# A minibinder against a CBM2 domain, swap by swap

The target was a CBM2 domain-containing protein from Actinomycetes, and the sequence used may represent just one domain of it. Its site combined an exposed strand edge, hydrophobic side chains beside that edge, and an adjoining face bearing tryptophan and tyrosine rings.

Target sequence: MSLNSWNGGFVATVTVTAGSSGTNGWTVSMTLPSGATITNTWNAQASGTSGAVRFTNVSYNGRIAAGQSTQFGFQGTGSATGMTPSCTAS

Starting binder, 90 residues: SDFTAEMTMISFENMVQQMKQMAETAKKILREAPDEEKREIKKDFRTMMKTFDTIRDELKTSDPSFSDDLSQFLDDFDEFFRELDDAFDG

Computed backbone of the complex, before any changes:
Amino acid sequence: MSLNSWNGGFVATVTVTAGSSGTNGWTVSMTLPSGATITNTWNAQASGTSGAVRFTNVSYNGRIAAGQSTQFGFQGTGSATGMTPSCTAS
Amino acid sequence: SDFTAEMTMISFENMVQQMKQMAETAKKILREAPDEEKREIKKDFRTMMKTFDTIRDELKTSDPSFSDDLSQFLDDFDEFFRELDDAFDG
């Protein structure tokens, strides 16, 4: 099987797309399924490692022009099945 | 303003390719950033590099037989770090 299931872990990337007004700063909220734990995060600051987690931009990716996107990612352990992030602009 | 986020599970191979693309983006962001922002941007990119170095070390130590299949990814990690170090002089 692929390396994305290494050691019972997962790798995820999140694409954040600004709408017609763009954004200057962003927060993405999600709830991790039970048993999933974030080990490493890049291109974002994570509020925690399990359960309800907020990801906020870093210095180089908070400004997104209208219709443009940025990406952040995280690596963790456990099951990531069924994760569906909800996004709240801030 | 509308704003969306979309999560995708990715392989470690895809993660490495995104990291290489980020190295090129880092050079552009730093070149175009206002001078007063450059220090914080360099700091945040160095934090990202430390995170990826941690992931590389975890991959190399998790299973020696696993590492034969990872040799290309490990070479890509080494190249990625070298490119970012060259782009940042500290």

All the structures and effects on binding described here were computed, and none was measured.

In the starting model, binder residues 2 to 10 ran along target V11 to G19. The even positions made backbone hydrogen bonds, while binder F3, A5, M7 and M9 laid their side chains against the target. The binder's helices covered target W6, W42 and Y60. Each round made several swaps in the parent, meaning the best design up to that point.

## The helical face and the paired strand

Round 1 put E37L and L59F into helix 2, and the modelled interface deteriorated sharply. Binder L37 reached target Y60, where the glutamate had found no steady partner, and F59 lay against target W6 as the leucine had. However, binder F12 lost W6 and binder I10 lost its backbone bond to target V11, so the larger ring may have disturbed its neighbours.

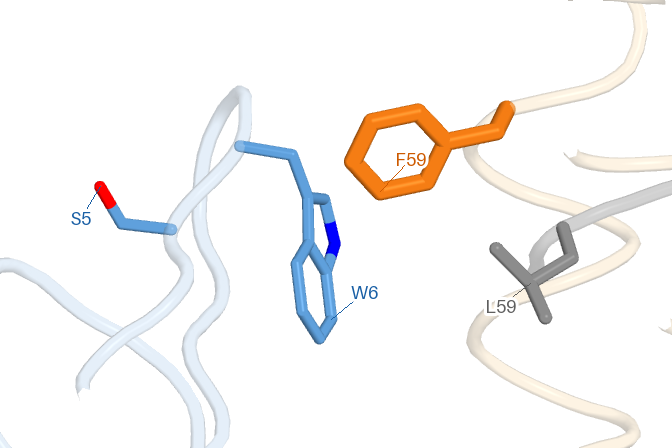
L59F near target S5 and W6, with the old binder laid onto the new pose, the old side chain gray, the new one orange and target residues blue. Dashes in these pictures mark polar contacts in a single prediction; the text goes by what most predictions agree on, which may be fewer bonds.

Round 2, F12W with D44S, was predicted to impair binding. In helix 1, F12 had touched target L3, W6 and V11, and the tryptophan kept only L3. In helix 2, D44 had hydrogen-bonded to target S59 and rested on Y60. The serine instead touched target W42 and bonded to Y60 and the N43 backbone. These new contacts apparently did not make up for the losses.

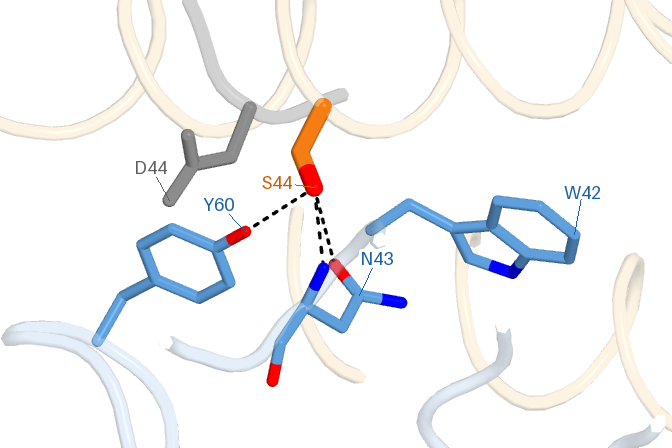
D44S with target W42, N43 and Y60, the old binder laid onto the new pose.

In round 3, A5S and D44R were predicted to be strongly deleterious. The binder could no longer be placed reliably, leaving only the old contacts to interpret. Strand residue A5 had sat against target V28 and C87, a nonpolar setting for a hydroxyl, and arginine reversed the charge of the residue that had bonded to target S59. Either could have been responsible.

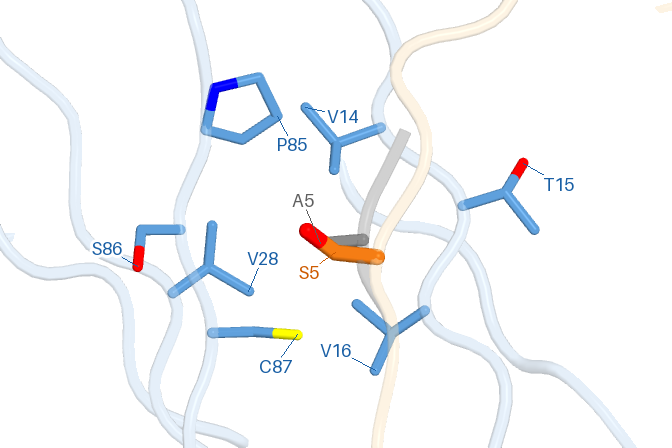
A5S among target V14, V16, V28, P85 and C87.

Round 4 tried T51G and E58N in helix 2, which were predicted to impair binding greatly. Glycine gave up most of the threonine's contact with target N40, while N58 settled on target W6, which the glutamate had only grazed. Binder I55 also lost target W42. Glycine tends to destabilize helices, which may have added to the cost.

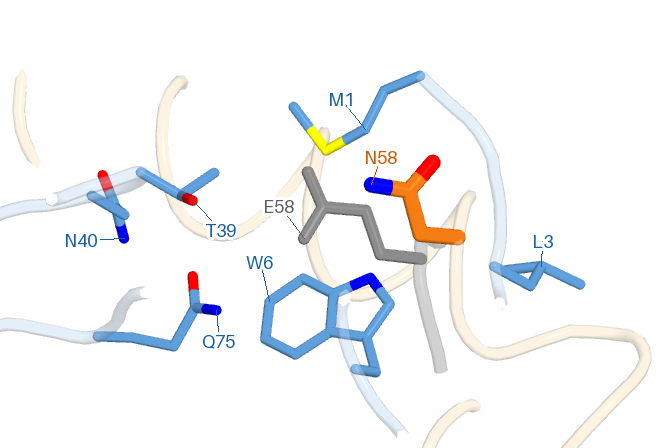
E58N beside target W6, T39, N40 and Q75.

With T8H and E37W in round 5, the modelled interface deteriorated markedly. Strand position 8 kept its backbone bond to target T13, and helix position 37 had no lasting target contact before or after. Binder D2 lost a hydrogen bond to the backbone of target S20, but that hardly explained so large an effect.

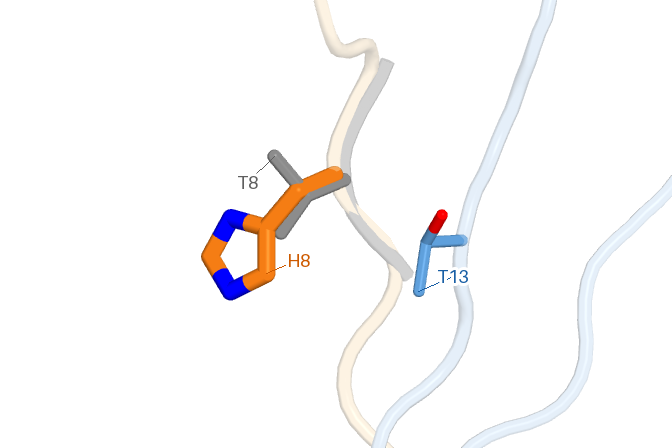
T8H opposite target T13.

Round 6 introduced D44H and M48H in helix 2, a pair predicted to be severely deleterious. No dependable model of the complex emerged. In the parent, D44 had engaged target S59 and Y60, and M48 had brushed target W42, N43 and Y60. Histidine rings a helical turn apart may have fitted this space poorly.

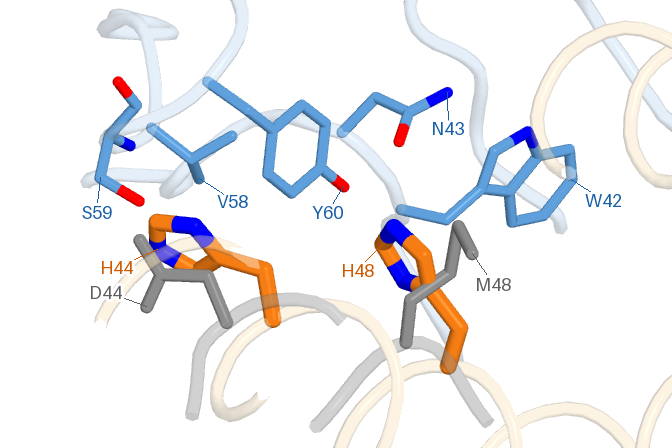
D44H and M48H near target W42, N43, S59 and Y60, the variant laid onto the earlier design's pose.

Round 7 combined A5M, T8L, L59Q and F66M, and was predicted to impair binding. On the strand, M5 added target P85 and S86 to the alanine's contacts, and L8 preserved the backbone bond to target T13. In the helices, Q59 largely withdrew from target W6, and M66 lost the phenylalanine's contact with target L3. Weaker hydrophobic cover there plausibly outweighed any gain on the strand.

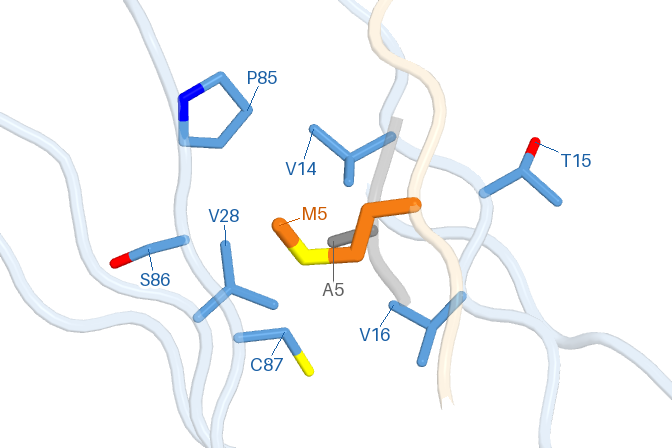
A5M against target V28, P85, S86 and C87.

The swaps of round 8, E6R, I10P, F52D and I55V, were predicted to impair binding severely, and the binder's position became uncertain. Binder E6 and I10 had made backbone bonds to target T15 and V11, while binder F52 and I55 had covered target W42. Proline lacks the amide hydrogen used in strand pairing, and aspartate put a charge where a ring had been. Both were likely suspects, though neither was tested alone.

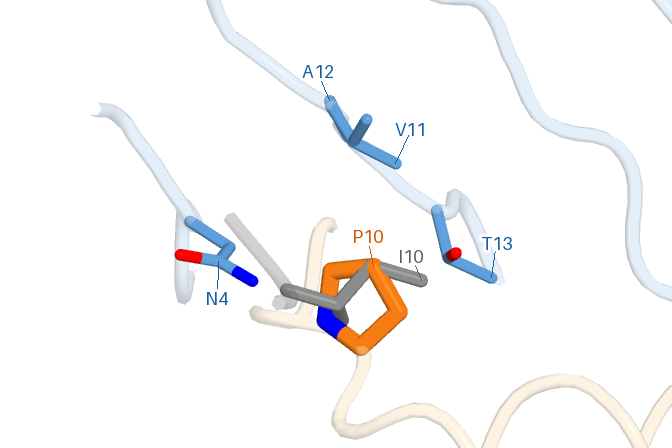
I10P beside target N4, V11, A12 and T13.

Round 9 brought T4V, M9V, M48S and I55T, and the modelled interface deteriorated greatly. Binder V4 kept the backbone bond to target T17, but V9 lost the methionine's close fit against target F10, A12 and A80. In helix 2, S48 turned glancing contacts into packing with target W42 and hydrogen bonds to Y60 and the N43 backbone. Binder T55 left target N40 and W42 for a hydrogen bond to Q75. Extra polar bonds did not rescue the combination.

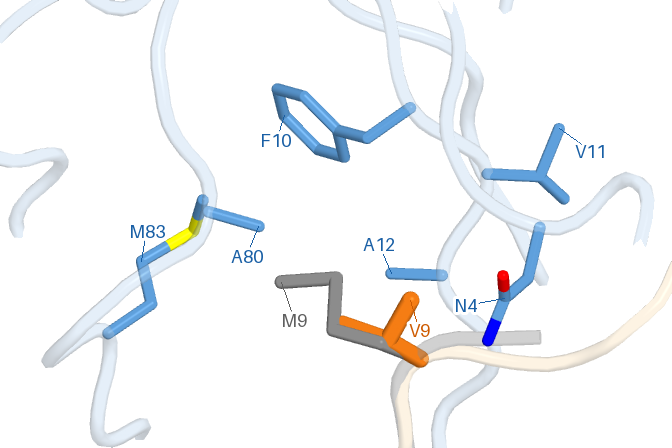
M9V with target F10, V11, A12 and A80.

In round 10, M9F and S62T were predicted to be roughly neutral. The ring at the end of the strand retained the methionine's partners and added target L3 and M83, while T62 in helix 2 stayed on target W6. Binder A5 lost target C87 and binder F66 lost target L3, perhaps cancelling the gain. The starting design remained the parent.

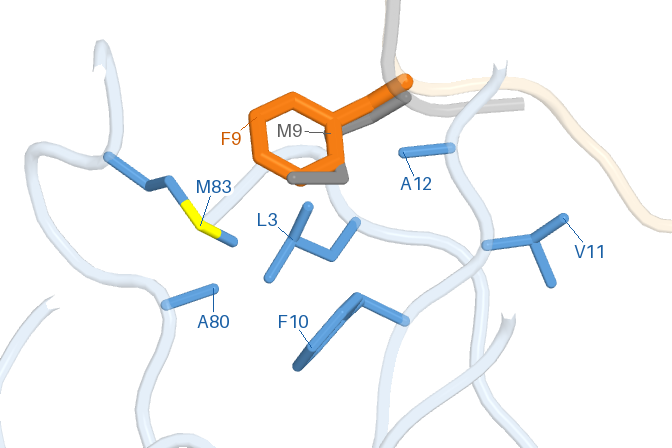
M9F among target L3, F10, A12, A80 and M83.

Round 11, comprising I10F, I41A, T54D and E58A, was predicted to be deleterious. The new loop phenylalanine kept target V11 and T13 and reached N4, but neighbouring binder M9 lost target F10 and A80. In helix 2, A41 no longer reached target Y60, D54 only skimmed target N40 as before, and A58 shed the glutamate's faint contacts. The lost packing offered a possible explanation.

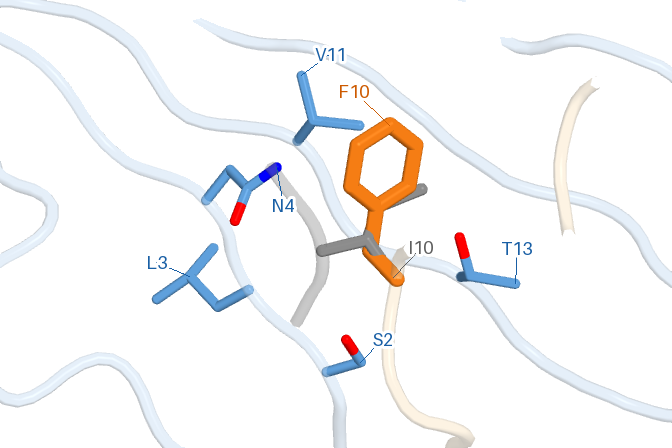
I10F near target N4, V11 and T13.

I55Y and L70I, in round 12, were predicted to impair binding substantially. The tyrosine in helix 2 kept target N40 but exchanged W42 for Q75, while position 70 in helix 3 had no steady target contact in either form. Threonine at position 55 had also lost W42, suggesting that isoleucine's fit against that ring mattered, although both variants carried other swaps.

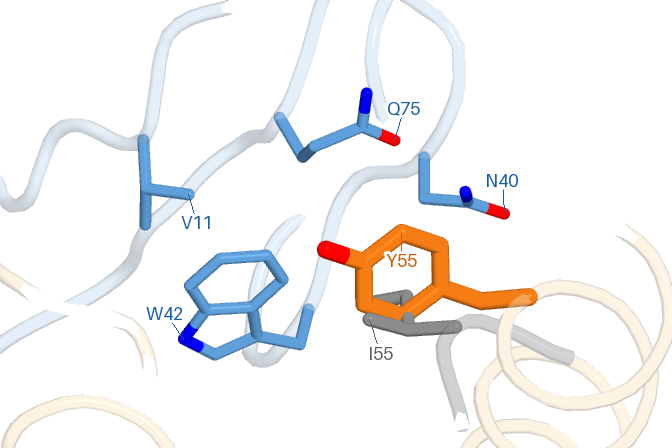
I55Y with target V11, N40, W42 and Q75.

Round 13 paired S1A with E37Y, and the modelled interface deteriorated. The binder's first residue still only grazed target A89, and Y37 in helix 2 found no stable partner. Binder A5 lost target C87, but the contacts gave no clear reason for the result.

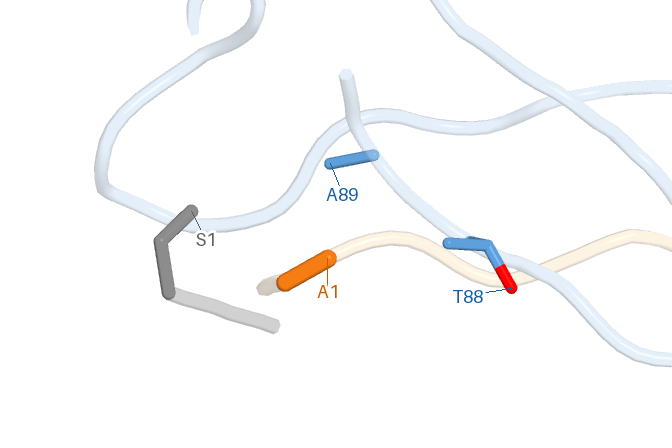
S1A near target T88 and A89, the old binder laid onto the new pose.

## Around target W6, W42 and Y60

Round 14 paired F12V with F45V, and the modelled interface improved. In helix 1, V12 kept target W6 while giving up L3 and V11, and in helix 2, V45 still met target Y60. Binder M15, M19 and M22 gained contacts with target W6, W42 and Q71 respectively, although binder F66 lost target L3. The smaller side chains may have let helix 1 settle closer. Both swaps were carried forward in the new parent.

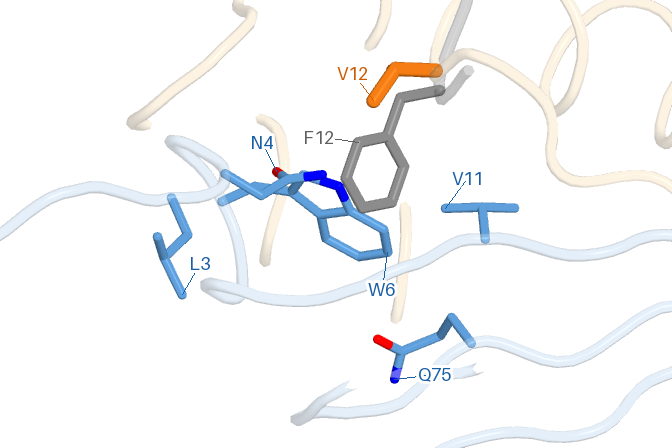
F12V beside target L3, W6 and V11.

In round 15, F52L and S62G in helix 2 were predicted to be highly deleterious. Leucine did not maintain the phenylalanine's contact with target W42, and glycine lost the serine's contact with target W6. Binder M15 and M19 also came off W6 and W42 respectively. Despite gains elsewhere, including a backbone bond from binder V12 to target L3, uncovering the tryptophans probably cost too much.

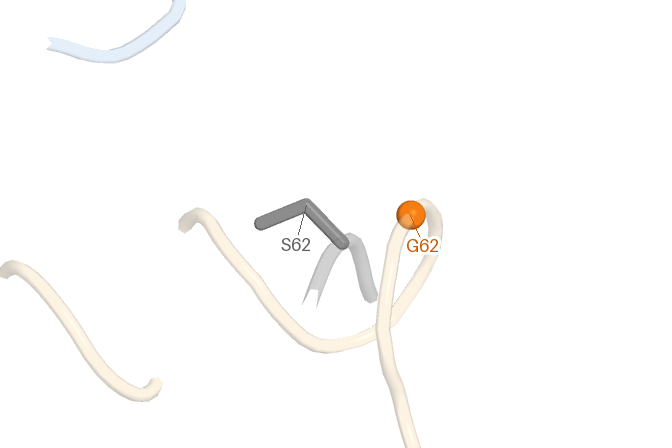
S62G, with the old binder laid onto the new pose and no target residue near enough to draw.

## The strand's side chains and the polar contacts of the helices

Round 16 made F3L and T4V near the start of the strand, and was predicted to improve binding. The leucine kept target A18, C87, T88 and A89, and touched T23 in place of W26. Valine retained the backbone bond to target T17. Further along, binder A5 gained target P85 and binder M7 gained target M30, hinting at a better-seated strand. Both swaps joined the parent, with their separate contributions unknown.

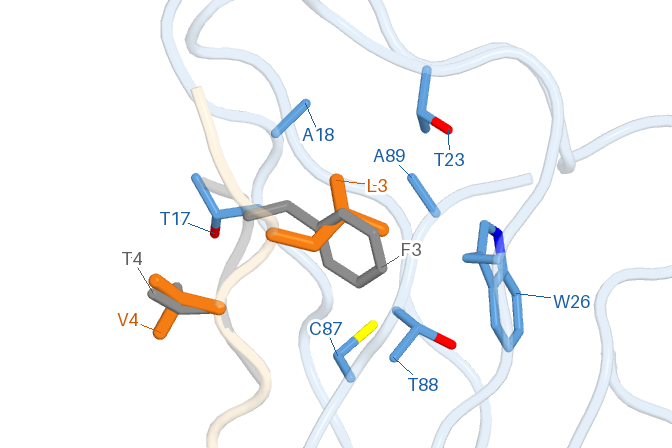
F3L and T4V with target T17, A18, T23, W26 and C87 to A89.

Round 17 combined M7V, M9V, Q18E and A26V, a set predicted to be beneficial. On the strand, V7 kept target V14, M30 and P85 but released A12, F74 and M83, and V9 made only light contact where methionine had fitted closely. In helix 1, E18 preserved the hydrogen bond to target T13, and V26 stayed on target Y60. Binder M22 moved from target W42, Q71 and F72 to Y60, and binder E58 gained a hydrogen bond to target Q75.

Since the strand lost contacts, the benefit may have come from these adjustments in the helices. All four swaps passed into the parent. M9V, like T4V, had appeared in the unfavorable combination of round 9, showing how little a group's outcome could say about one member.

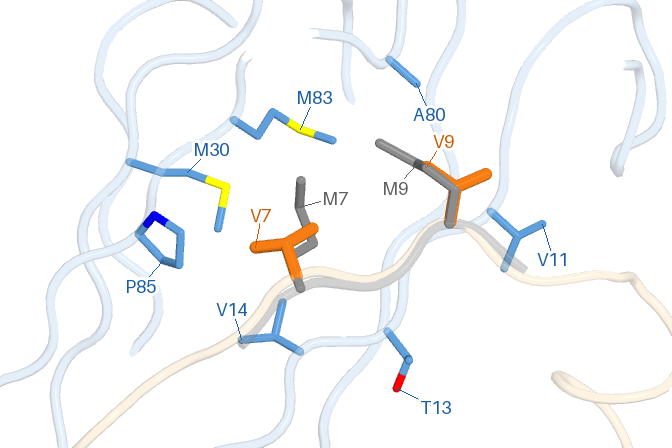
M7V and M9V against target V14, M30, A80, M83 and P85.

With L3F and M19E in round 18, the modelled interface deteriorated. The restored strand phenylalanine touched the same target residues as the parent's leucine, which by then included W26. In helix 1, E19 traded the methionine's packing against target W42 for a hydrogen bond to N43, and binder M22 lost target N43 and Y60. Losing nonpolar cover on W42 was a plausible cause, though the reversal at position 3 could also have contributed.

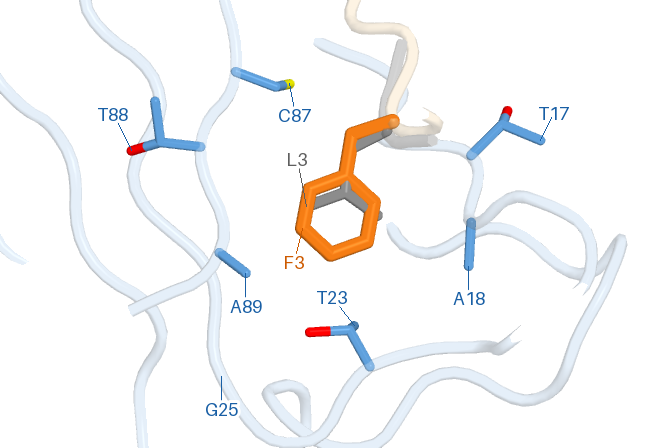
L3F among target A18, T23, C87, T88 and A89.

Round 19 tried D2N and E58N, which were predicted to leave binding about the same. Binder N2 kept the bond to target G19, as expected for an interaction between backbones. In helix 2, N58 lost the glutamate's hydrogen bonds to target W6 and Q75 and only brushed those residues, suggesting that the bonds were dispensable. Neither swap was kept.

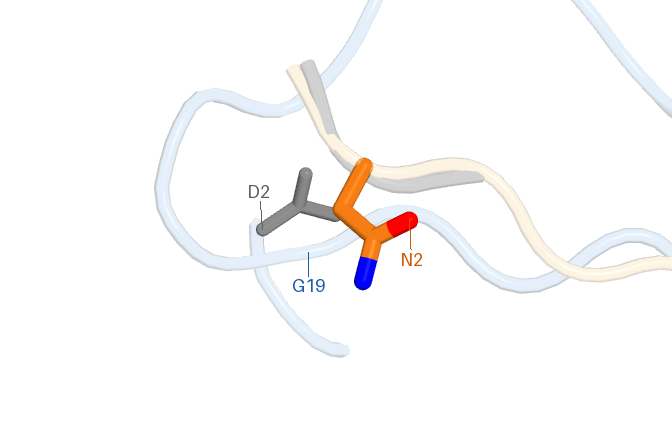
D2N opposite target G19.

## What the target wanted from a binder

The best design came from round 17 and carried F3L, T4V, M7V, M9V, F12V, Q18E, A26V and F45V. Its interface was modelled with confidence, and together its swaps were predicted to improve binding greatly over the start.

Final binder: SDLVAEVTVISVENMVQEMKQMAETVKKILREAPDEEKREIKKDVRTMMKTFDTIRDELKTSDPSFSDDLSQFLDDFDEFFRELDDAFDG

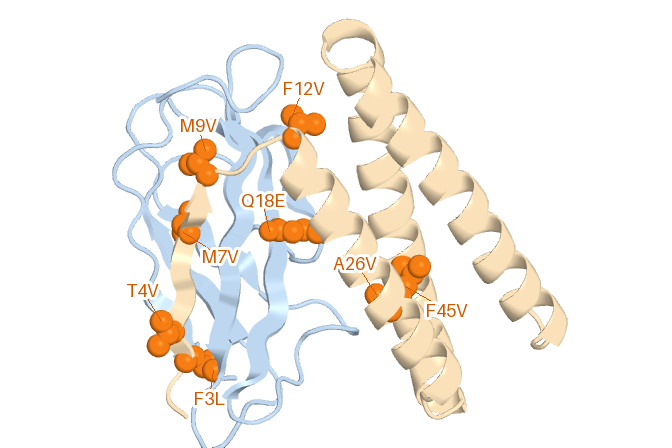
The final complex, with the target pale blue, the binder pale orange and side chains that differ from the start as orange spheres.

The predictions favored a strand whose positions 2, 4, 6, 8 and 10 paired through the backbone with target G19, T17, T15, T13 and V11. Between them, modest nonpolar side chains sufficed: leucine at 3 against target A18, W26 and C87 to A89, alanine at 5 against target V28 and P85, and valine at 7 against target V14, M30 and P85. Binder position 9 accepted hydrophobic residues of different sizes, depending on the accompanying swaps.

On the helices, the predictions favored nonpolar cover for the target's aromatic rings. Binder V12, M15 and L59 met target W6; binder M15, M19, F52 and I55 met target W42; and binder M22, V26, I29 and V45 surrounded target Y60. Among the polar positions, aspartate at 44 bonded to target S59, and either glutamine or glutamate at 18 bonded to target T13.

Because swaps always came in groups, the warnings remained inferences. The models disfavored designs with proline at 10, glycine in helix 2, replacements for binder D44, F52 or I55, or polar residues in place of binder A5, M19 or L59. Extra bulk and extra hydrogen bonds were unreliable guides, and smaller side chains were often favored when the strand stayed paired and the target's rings stayed covered.